The binder covers a mostly helical surface of an ArnR1-like winged helix-turn-helix domain-containing protein, where acidic side chains lie among leucines, an isoleucine and a phenylalanine. It is a nanobody (VHH) of 126 residues, numbered sequentially along the chain, as is the target. All structures and outcomes here are computed by a structural model, and none has been checked by experiment.

Target sequence: MSRSNRGKYQSIEKILYLANQDKMLNVSVRESEGTDLNNRVNLLLDSNCLEFVKNNGEDKFYKTTKKGKVKLLKMQIKVRKEMGKPTDIHEFELEELLES

Starting nanobody: QVQLVESGGGLVQAGGSLRLSCAASGRTSSIKYVGWFRQAPGKEREIVGAISLSRGRPYYADSVRGRVTISRDYAQNTVYLQMNSLKPEDTAVYYCAALRELYPGSLTTPGMYDYWGQGTQVTVSS

Predicted starting complex, target first:
């Protein structure tokens, strides 16, 4: 049986953003190995940008680590600078995270 | 739980000054940032500035930079918003809000804040 899961086809930035929320990133325990989502989650786990929190029997839950938050902000700063958009708040938040 | 109460709002003439207070009570050790937001009639709530409670480091939105100062008093669990050189465009309901954990994009995003005050009206007459 295929089970639809929010976030199944997500970029690295979106995964880090979703896992950064109070309800965390949830991934079905039935998620096929080798899917884009599963592969990207594993890459982020291996690089310590995500951490496993819990498994409730249906879903595995992940939260963005401090390193993952730093990675997300650096990605946002790069994209915004390329677009000529302000980055002052992103740089402020980055500095706050690095000092914590 | 954390409760936030704003005070210090009122009517002031353009060019004047006003100091708003945000008094926090309850489990205040859980909050790490306090943000000040404002909402003018017919507009969305927008960031004015914020302060790290541990580092005392403030952030100010461009629209108010140079005219406001955010500070804190640890002994009274109170954060202040000092506003100078007020303009009619600063007329709004001002809110303080508390944030337990910093997430990318959270500091300036109202929906990311955990606790909110009820707001205080600031009216700047020409």

At the start, the binder's CDR1 and CDR2 face the target's C-terminal helix, from Asp88 to Glu99. CDR3 meets the same helix around Glu93 and reaches across to target Asn20, Asp22, Lys69, Leu72 and Leu73. Each candidate makes changes to the nanobody and is compared with the parent, the best design up to that point.

With E101S and L107W in CDR3, computed binding goes down sharply. In the parent, Glu101 forms a salt bridge with target Lys69, and Leu107 rests against target Ile89, Phe92 and Glu93. The model cannot place this candidate reliably. Serine gives up the charge pair and tryptophan may crowd the helix, but the two effects cannot be separated.

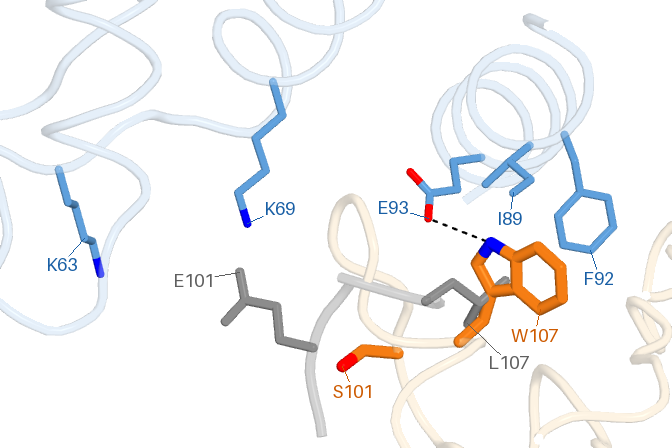
L107W and E101S near target Lys69, Ile89, Phe92 and Glu93, with old side chains gray, new ones orange and target residues blue. In every panel, a dashed line is a polar contact in that particular model; the discussion ignores those that don't recur across predictions.

Y59F in CDR2 and G105D in CDR3 together send computed binding down, and the binding position becomes uncertain. Phenylalanine lacks the hydroxyl that Tyr59 offers to target Asp88. The backbone of Gly105 hydrogen-bonds to target Glu93, so an aspartate here may bring two negative charges too close.

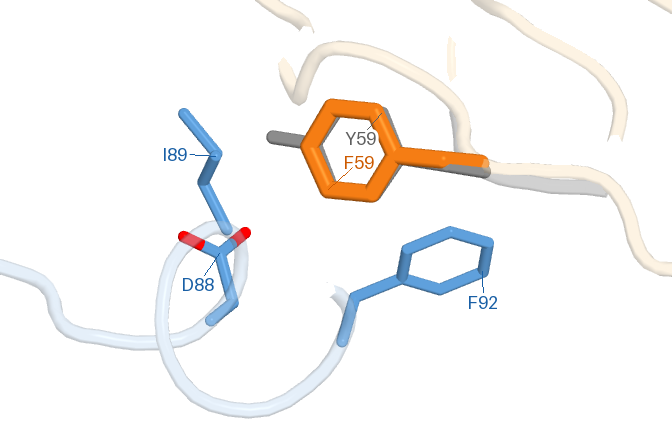
Y59F beside target Asp88, Ile89 and Phe92.

The next candidate carries Y33F, R57K and P104I, and computed binding goes down. In CDR1, Phe33 still touches target Glu96 but cannot hydrogen-bond to it. In CDR2, Lys57 keeps the salt bridge to target Glu95 but loses the arginine's bonds to Glu96 and the Phe92 backbone. Ile104 keeps the proline's contacts with target Lys69, Leu72 and Leu73 and adds Asn20, yet its CDR3 neighbours lose contacts. The thinner polar network is a plausible cause.

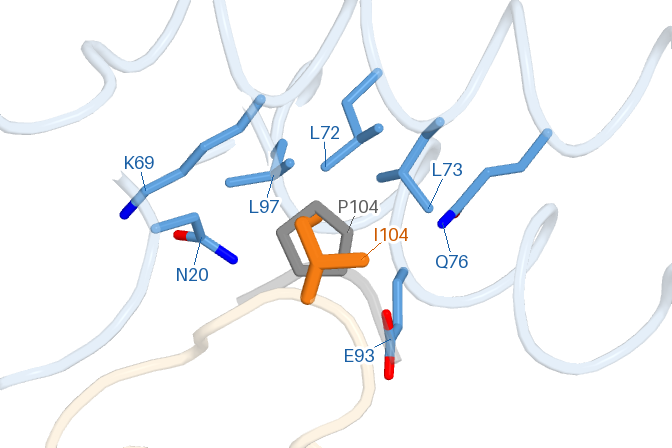
P104I among target Asn20, Lys69, Leu72 and Leu73.

Computed binding goes down steeply for S52D with L107F, and no dependable complex emerges. Ser52 in CDR2 hydrogen-bonds to target Glu96, which an aspartate would probably repel. Phenylalanine may also be too bulky for the place Leu107 occupies.

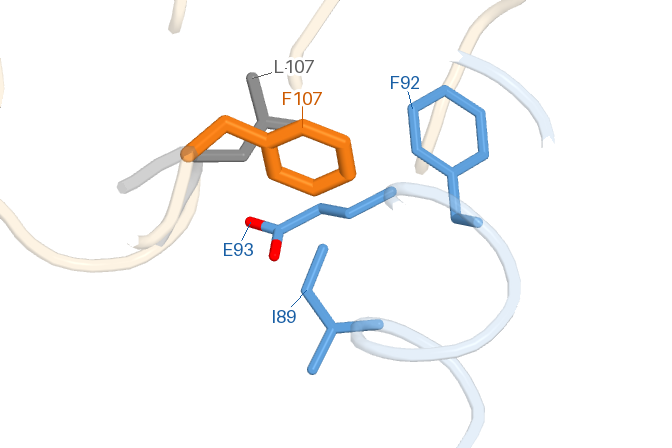
L107F laid onto the parent's pose, beside target Ile89, Phe92 and Glu93.

Y103T and P104K alter the tip of CDR3, and computed binding goes down a long way. Tyr103 in the parent lies against target Asn20 and Lys69 and hydrogen-bonds to Asp22. The new contacts are unknown because the placement is unreliable, but a lysine at 104 would put a charge among leucines and next to target Lys69.

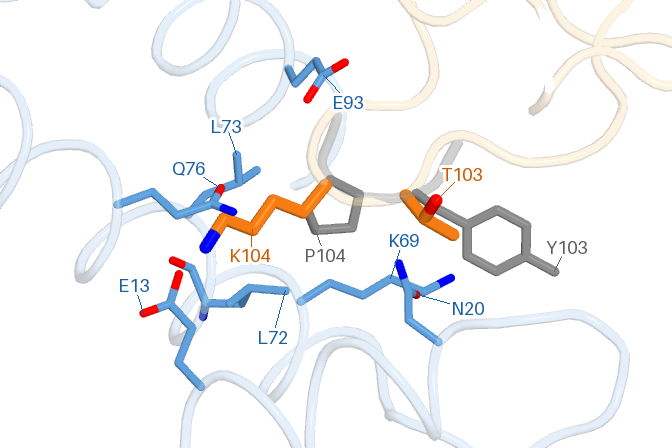
P104K and Y103T laid onto the parent's pose, near target Asn20, Lys69, Leu72 and Leu73.

For R55T, P104A and D114A, computed binding goes down. Thr55 in CDR2 replaces a salt bridge to target Glu96 with a hydrogen bond and no longer reaches Glu99. Ala104 only grazes the leucines that proline lies against, which suggests it is too small for this patch. CDR3 position 114 makes no lasting contact before or after.

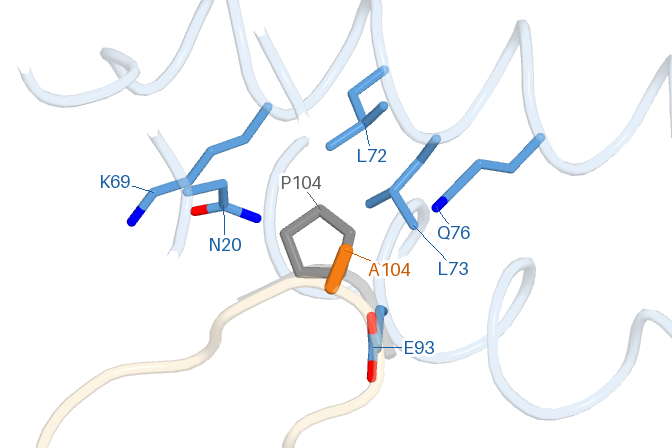
P104A with target Asn20, Leu72, Leu73, Gln76 and Glu93.

Combining L102G, P104S and T108V in CDR3 makes computed binding go down heavily, with no trustworthy placement. Leu102 in the parent covers target Glu93, Glu96 and Leu97, while Thr108 touches Ile89. Removing both the leucine and the proline probably strips away nonpolar contact and loosens the loop.

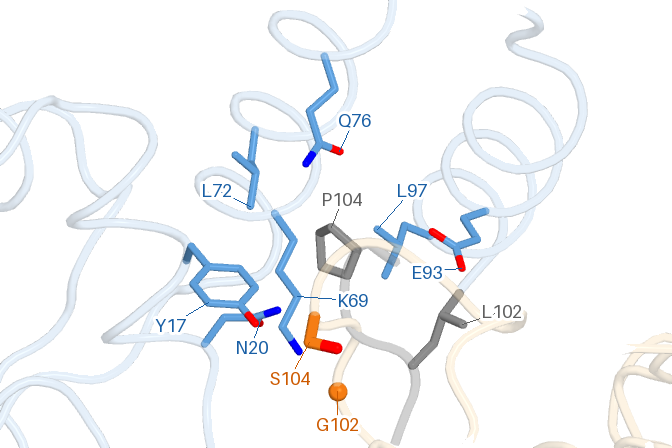
P104S and L102G laid onto the parent's pose, near target Lys69, Leu72, Glu93 and Leu97.

With Y103V and G105N, computed binding goes up, and this candidate becomes the parent. Asn105 keeps the backbone hydrogen bond to target Glu93, and its neutral amide adds one to Gln76. Val103 gives up the tyrosine's bond to target Asp22 and only brushes Asn20 and Lys69. Binder Pro104 now meets Asn20, while Ser52 loses its bond to Glu96. The Gln76 bond may explain the gain, though neither change is tested alone.

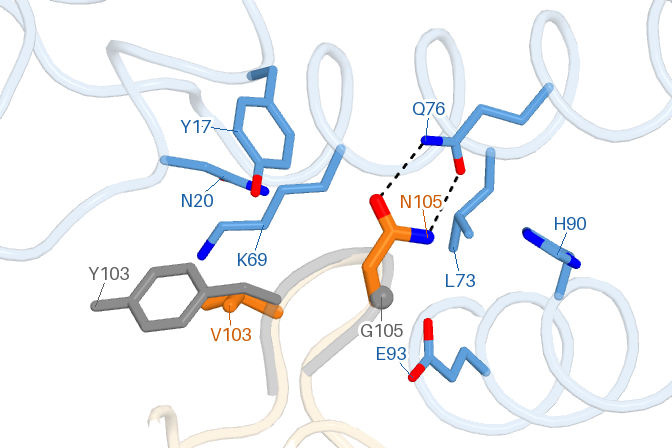
Y103V and G105N near target Asn20, Lys69, Gln76 and Glu93.

Y33Q, S52V and L107F take computed binding far down, and the model finds no convincing arrangement. The first change removes the tyrosine that both touches and hydrogen-bonds to target Glu96, and the second puts a nonpolar group near that acid. The third again places a ring where leucine meets target Ile89 and Phe92. Any of them could be responsible.

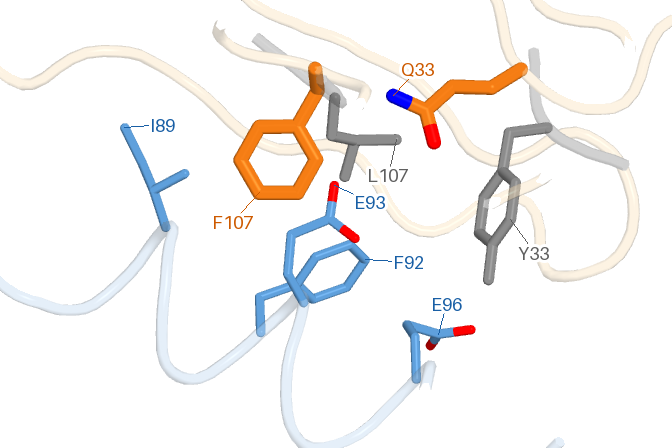
L107F and Y33Q with target Ile89, Phe92, Glu93 and Glu96.

S106A alone leaves computed binding about level, and the parent stays. This CDR3 residue hydrogen-bonds to target Glu93 through its backbone, which alanine does too, so the hydroxyl appears dispensable.

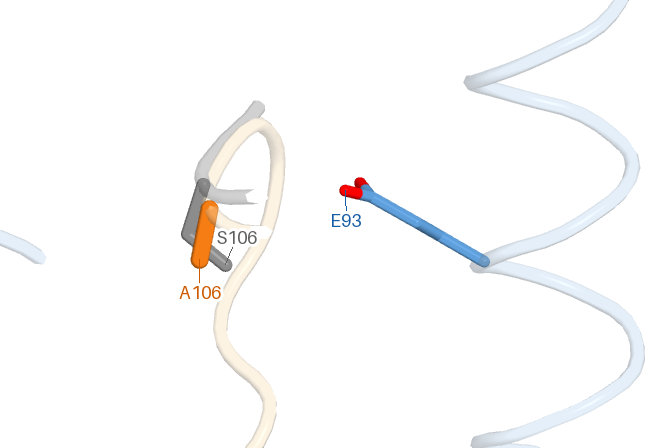
S106A beside target Glu93.

When L107Y is paired with T108Q, computed binding goes down. Tyr107 keeps the backbone bond to target Glu93 and the contact with Ile89, but loses Phe92. Gln108 touches Ile89 as threonine does. Binder Tyr33 also loses its hydrogen bond to Glu96, so the larger side chains may disturb the fit along the helix.

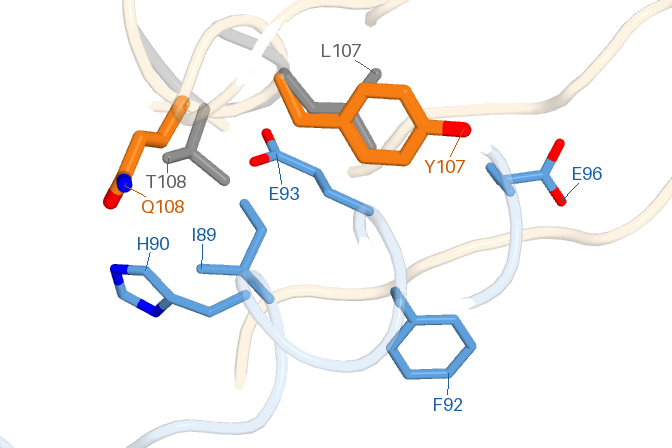
L107Y and T108Q near target Ile89, Phe92, Glu93 and Glu96.

A candidate with L102W, N105F and M112Q sees computed binding go down sharply, and its position on the target is unresolved. Phenylalanine cannot make the side-chain bond from Asn105 to target Gln76, and two large rings may overfill the space around Glu93. Met112, further along CDR3, has no regular target contact to lose.

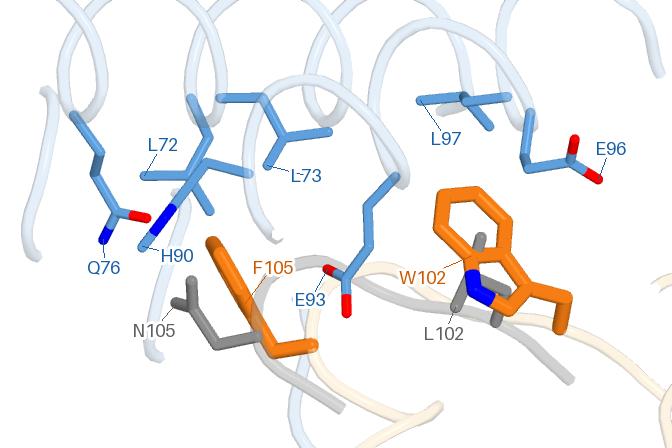
N105F and L102W near target Gln76, Glu93, Glu96 and Leu97.

Computed binding goes up with S52N, P58T and T108S, and all three carry forward. Asn52 hydrogen-bonds to target Glu96, which the parent's shorter serine scarcely reaches. CDR2 position 58 only skims target Phe92 either way, and Ser108 has less contact with Ile89 than threonine. Binder Arg55 loses its contact with Glu96, and framework Arg65 its salt bridge to Asp88. The restored bond at 52 is a possible source of the gain, but it is not isolated.

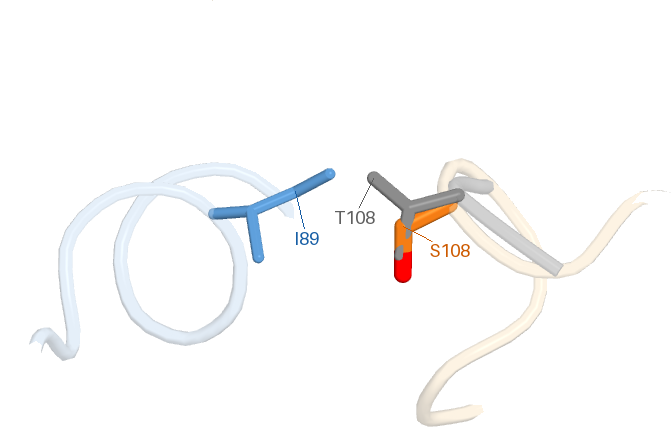
T108S beside target Ile89.

M112K on its own makes computed binding go up and joins the parent. Where methionine has no lasting contact, lysine lightly touches target Gln21 and Asp22. The binder's Arg65 regains its salt bridge to Asp88, while its Glu101 loses the one to Lys69. A positive charge may suit the acidic surroundings, though such faint contact does not fully explain the result.

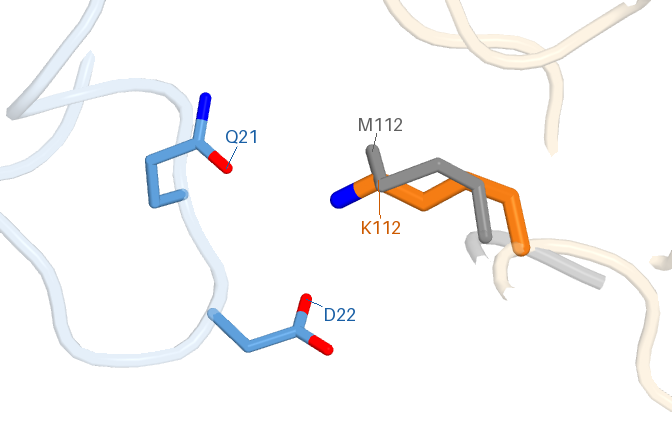
M112K near target Gln21 and Asp22.

With the single change L102H, computed binding goes down. Histidine still touches target Glu93 and Leu97 and adds a hydrogen bond to the Glu93 backbone, but it loses Glu96. Binder Arg57 also loses its bond to the Phe92 backbone, and Leu107 its contact with Ile89. Leucine's nonpolar shape seems to seat the loop better than a polar ring does.

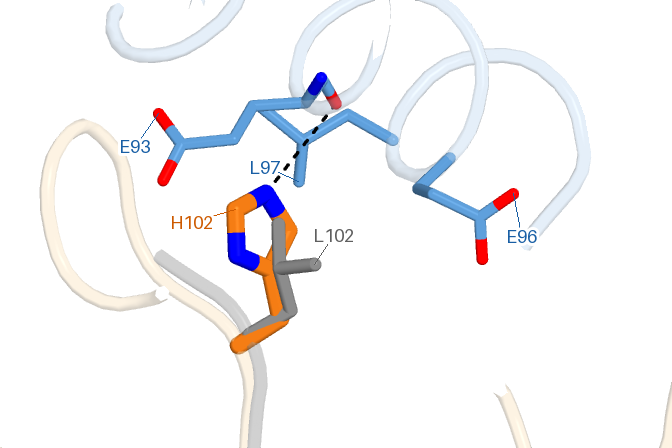
L102H with target Glu93, Glu96 and Leu97.

Y59F with S108N leaves computed binding essentially unchanged, and neither is kept. Phe59 loses the hydrogen bond to target Asp88 but still lies against Asp88, Ile89 and Phe92. Asn108 makes fuller contact with Ile89 than serine, while binder Leu102 slips off Leu97. These differences are either minor or cancel out.

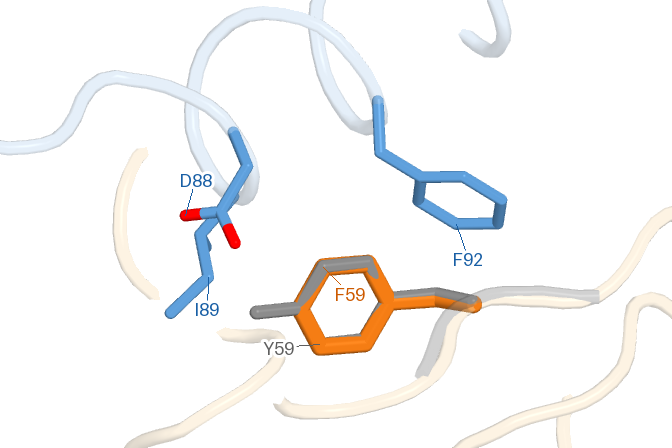
Y59F against target Asp88, Ile89 and Phe92.

For Y59M, N105S and S108N, computed binding goes down by a wide margin. Met59 keeps target Ile89 and Phe92 but loses Asp88 altogether. Ser105 keeps the backbone bond to Glu93 but not the bond to Gln76, and Asn108 again touches Ile89. Binder Leu102 and Val103 come away from Leu97 and Lys69, respectively. Since S108N has already appeared in a neutral candidate, the lost ring and the lost amide are the likelier causes.

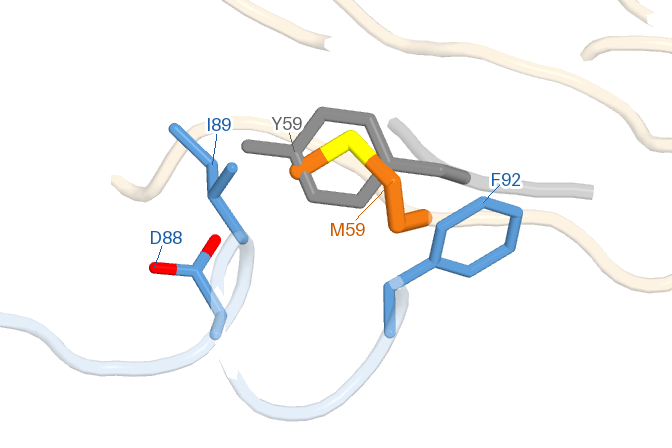
Y59M beside target Asp88, Ile89 and Phe92.

L102V, V103D and L107E drive computed binding far down, and the nanobody shifts on the target. Val102 leaves its helix contacts and only brushes target Tyr17. Asp103 leaves Lys69 to pair with target Lys14 and touch Tyr17, while Glu107 holds on to nothing. Binder Tyr33 also lets go of Glu96. Adding acids and removing leucines probably makes CDR3 a poor match for the acidic, partly nonpolar helix.

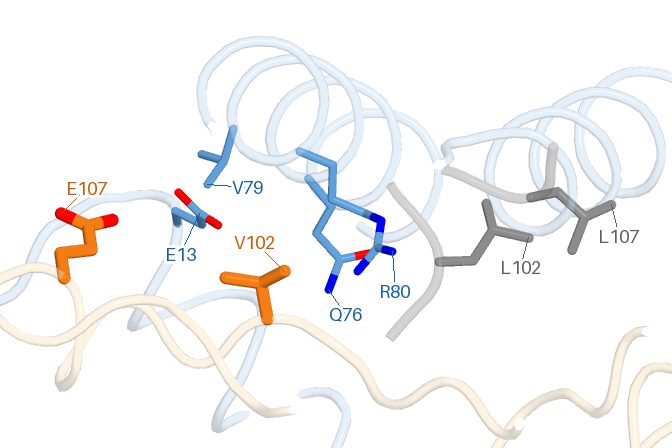
L107E and L102V with the parent laid onto the new pose, showing target Glu13, Gln76, Val79 and Arg80.

Y59F by itself holds computed binding about steady and is not adopted. The hydrogen bond to target Asp88 disappears, but the ring keeps its contacts with Asp88, Ile89 and Phe92. The hydroxyl therefore seems to add little, which points to G105D as the likelier problem in the earlier pairing, although that had a different parent.

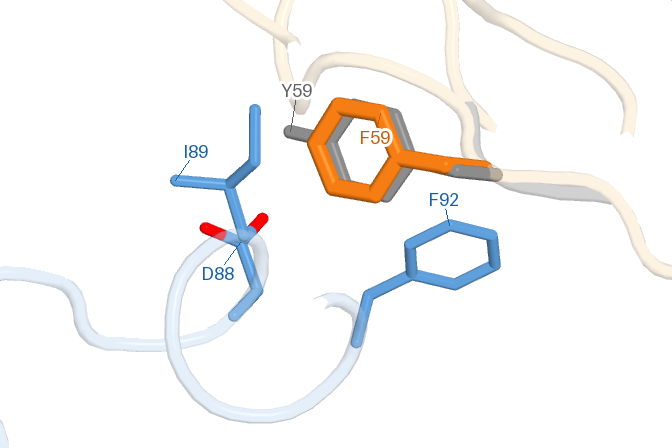
Y59F with target Asp88, Ile89 and Phe92.

The best design overall carries S52N, P58T, Y103V, G105N, T108S and M112K. Its computed binding is far above that of the start, and the model places its interface with confidence.

Final nanobody: QVQLVESGGGLVQAGGSLRLSCAASGRTSSIKYVGWFRQAPGKEREIVGAINLSRGRTYYADSVRGRVTISRDYAQNTVYLQMNSLKPEDTAVYYCAALRELVPNSLSTPGKYDYWGQGTQVTVSS

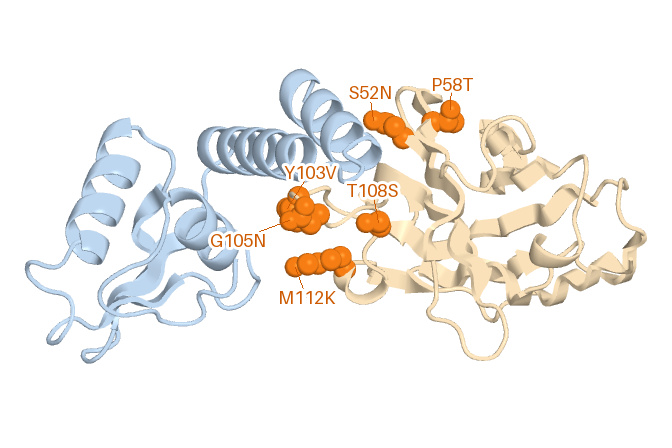
The final complex, with the target pale blue, the binder pale orange and side chains that differ from the start as orange spheres.

The predictions favor a binder that meets the acids of the C-terminal helix with hydrogen-bond donors and positive charge. Binder Tyr33 and Asn52 bond to target Glu96, Arg57 pairs with Glu95 and Glu96, Arg55 reaches Glu99, and Arg65 pairs with Asp88. The backbone of CDR3 residues 105 to 107 holds target Glu93. A neutral amide at 105 also reaches Gln76, and lysine is preferred to methionine at 112, near Asp22.

For the nonpolar contacts, the predictions favor leucine at 102 against target Leu97, proline at 104 against Leu72 and Leu73, and leucine at 107 against Ile89 and Phe92. Every candidate that replaces one of these loses computed binding, though only 102 is tested alone. Valine serves at 103. Position 59 appears to want an aromatic ring, with or without a hydroxyl, and 106 accepts serine or alanine.

The predictions argue against new acids at 52, 103, 105 or 107, large rings at 102, 105 or 107, and small residues or lysine at 104. These warnings come mostly from combined changes, so they are less certain for any single position.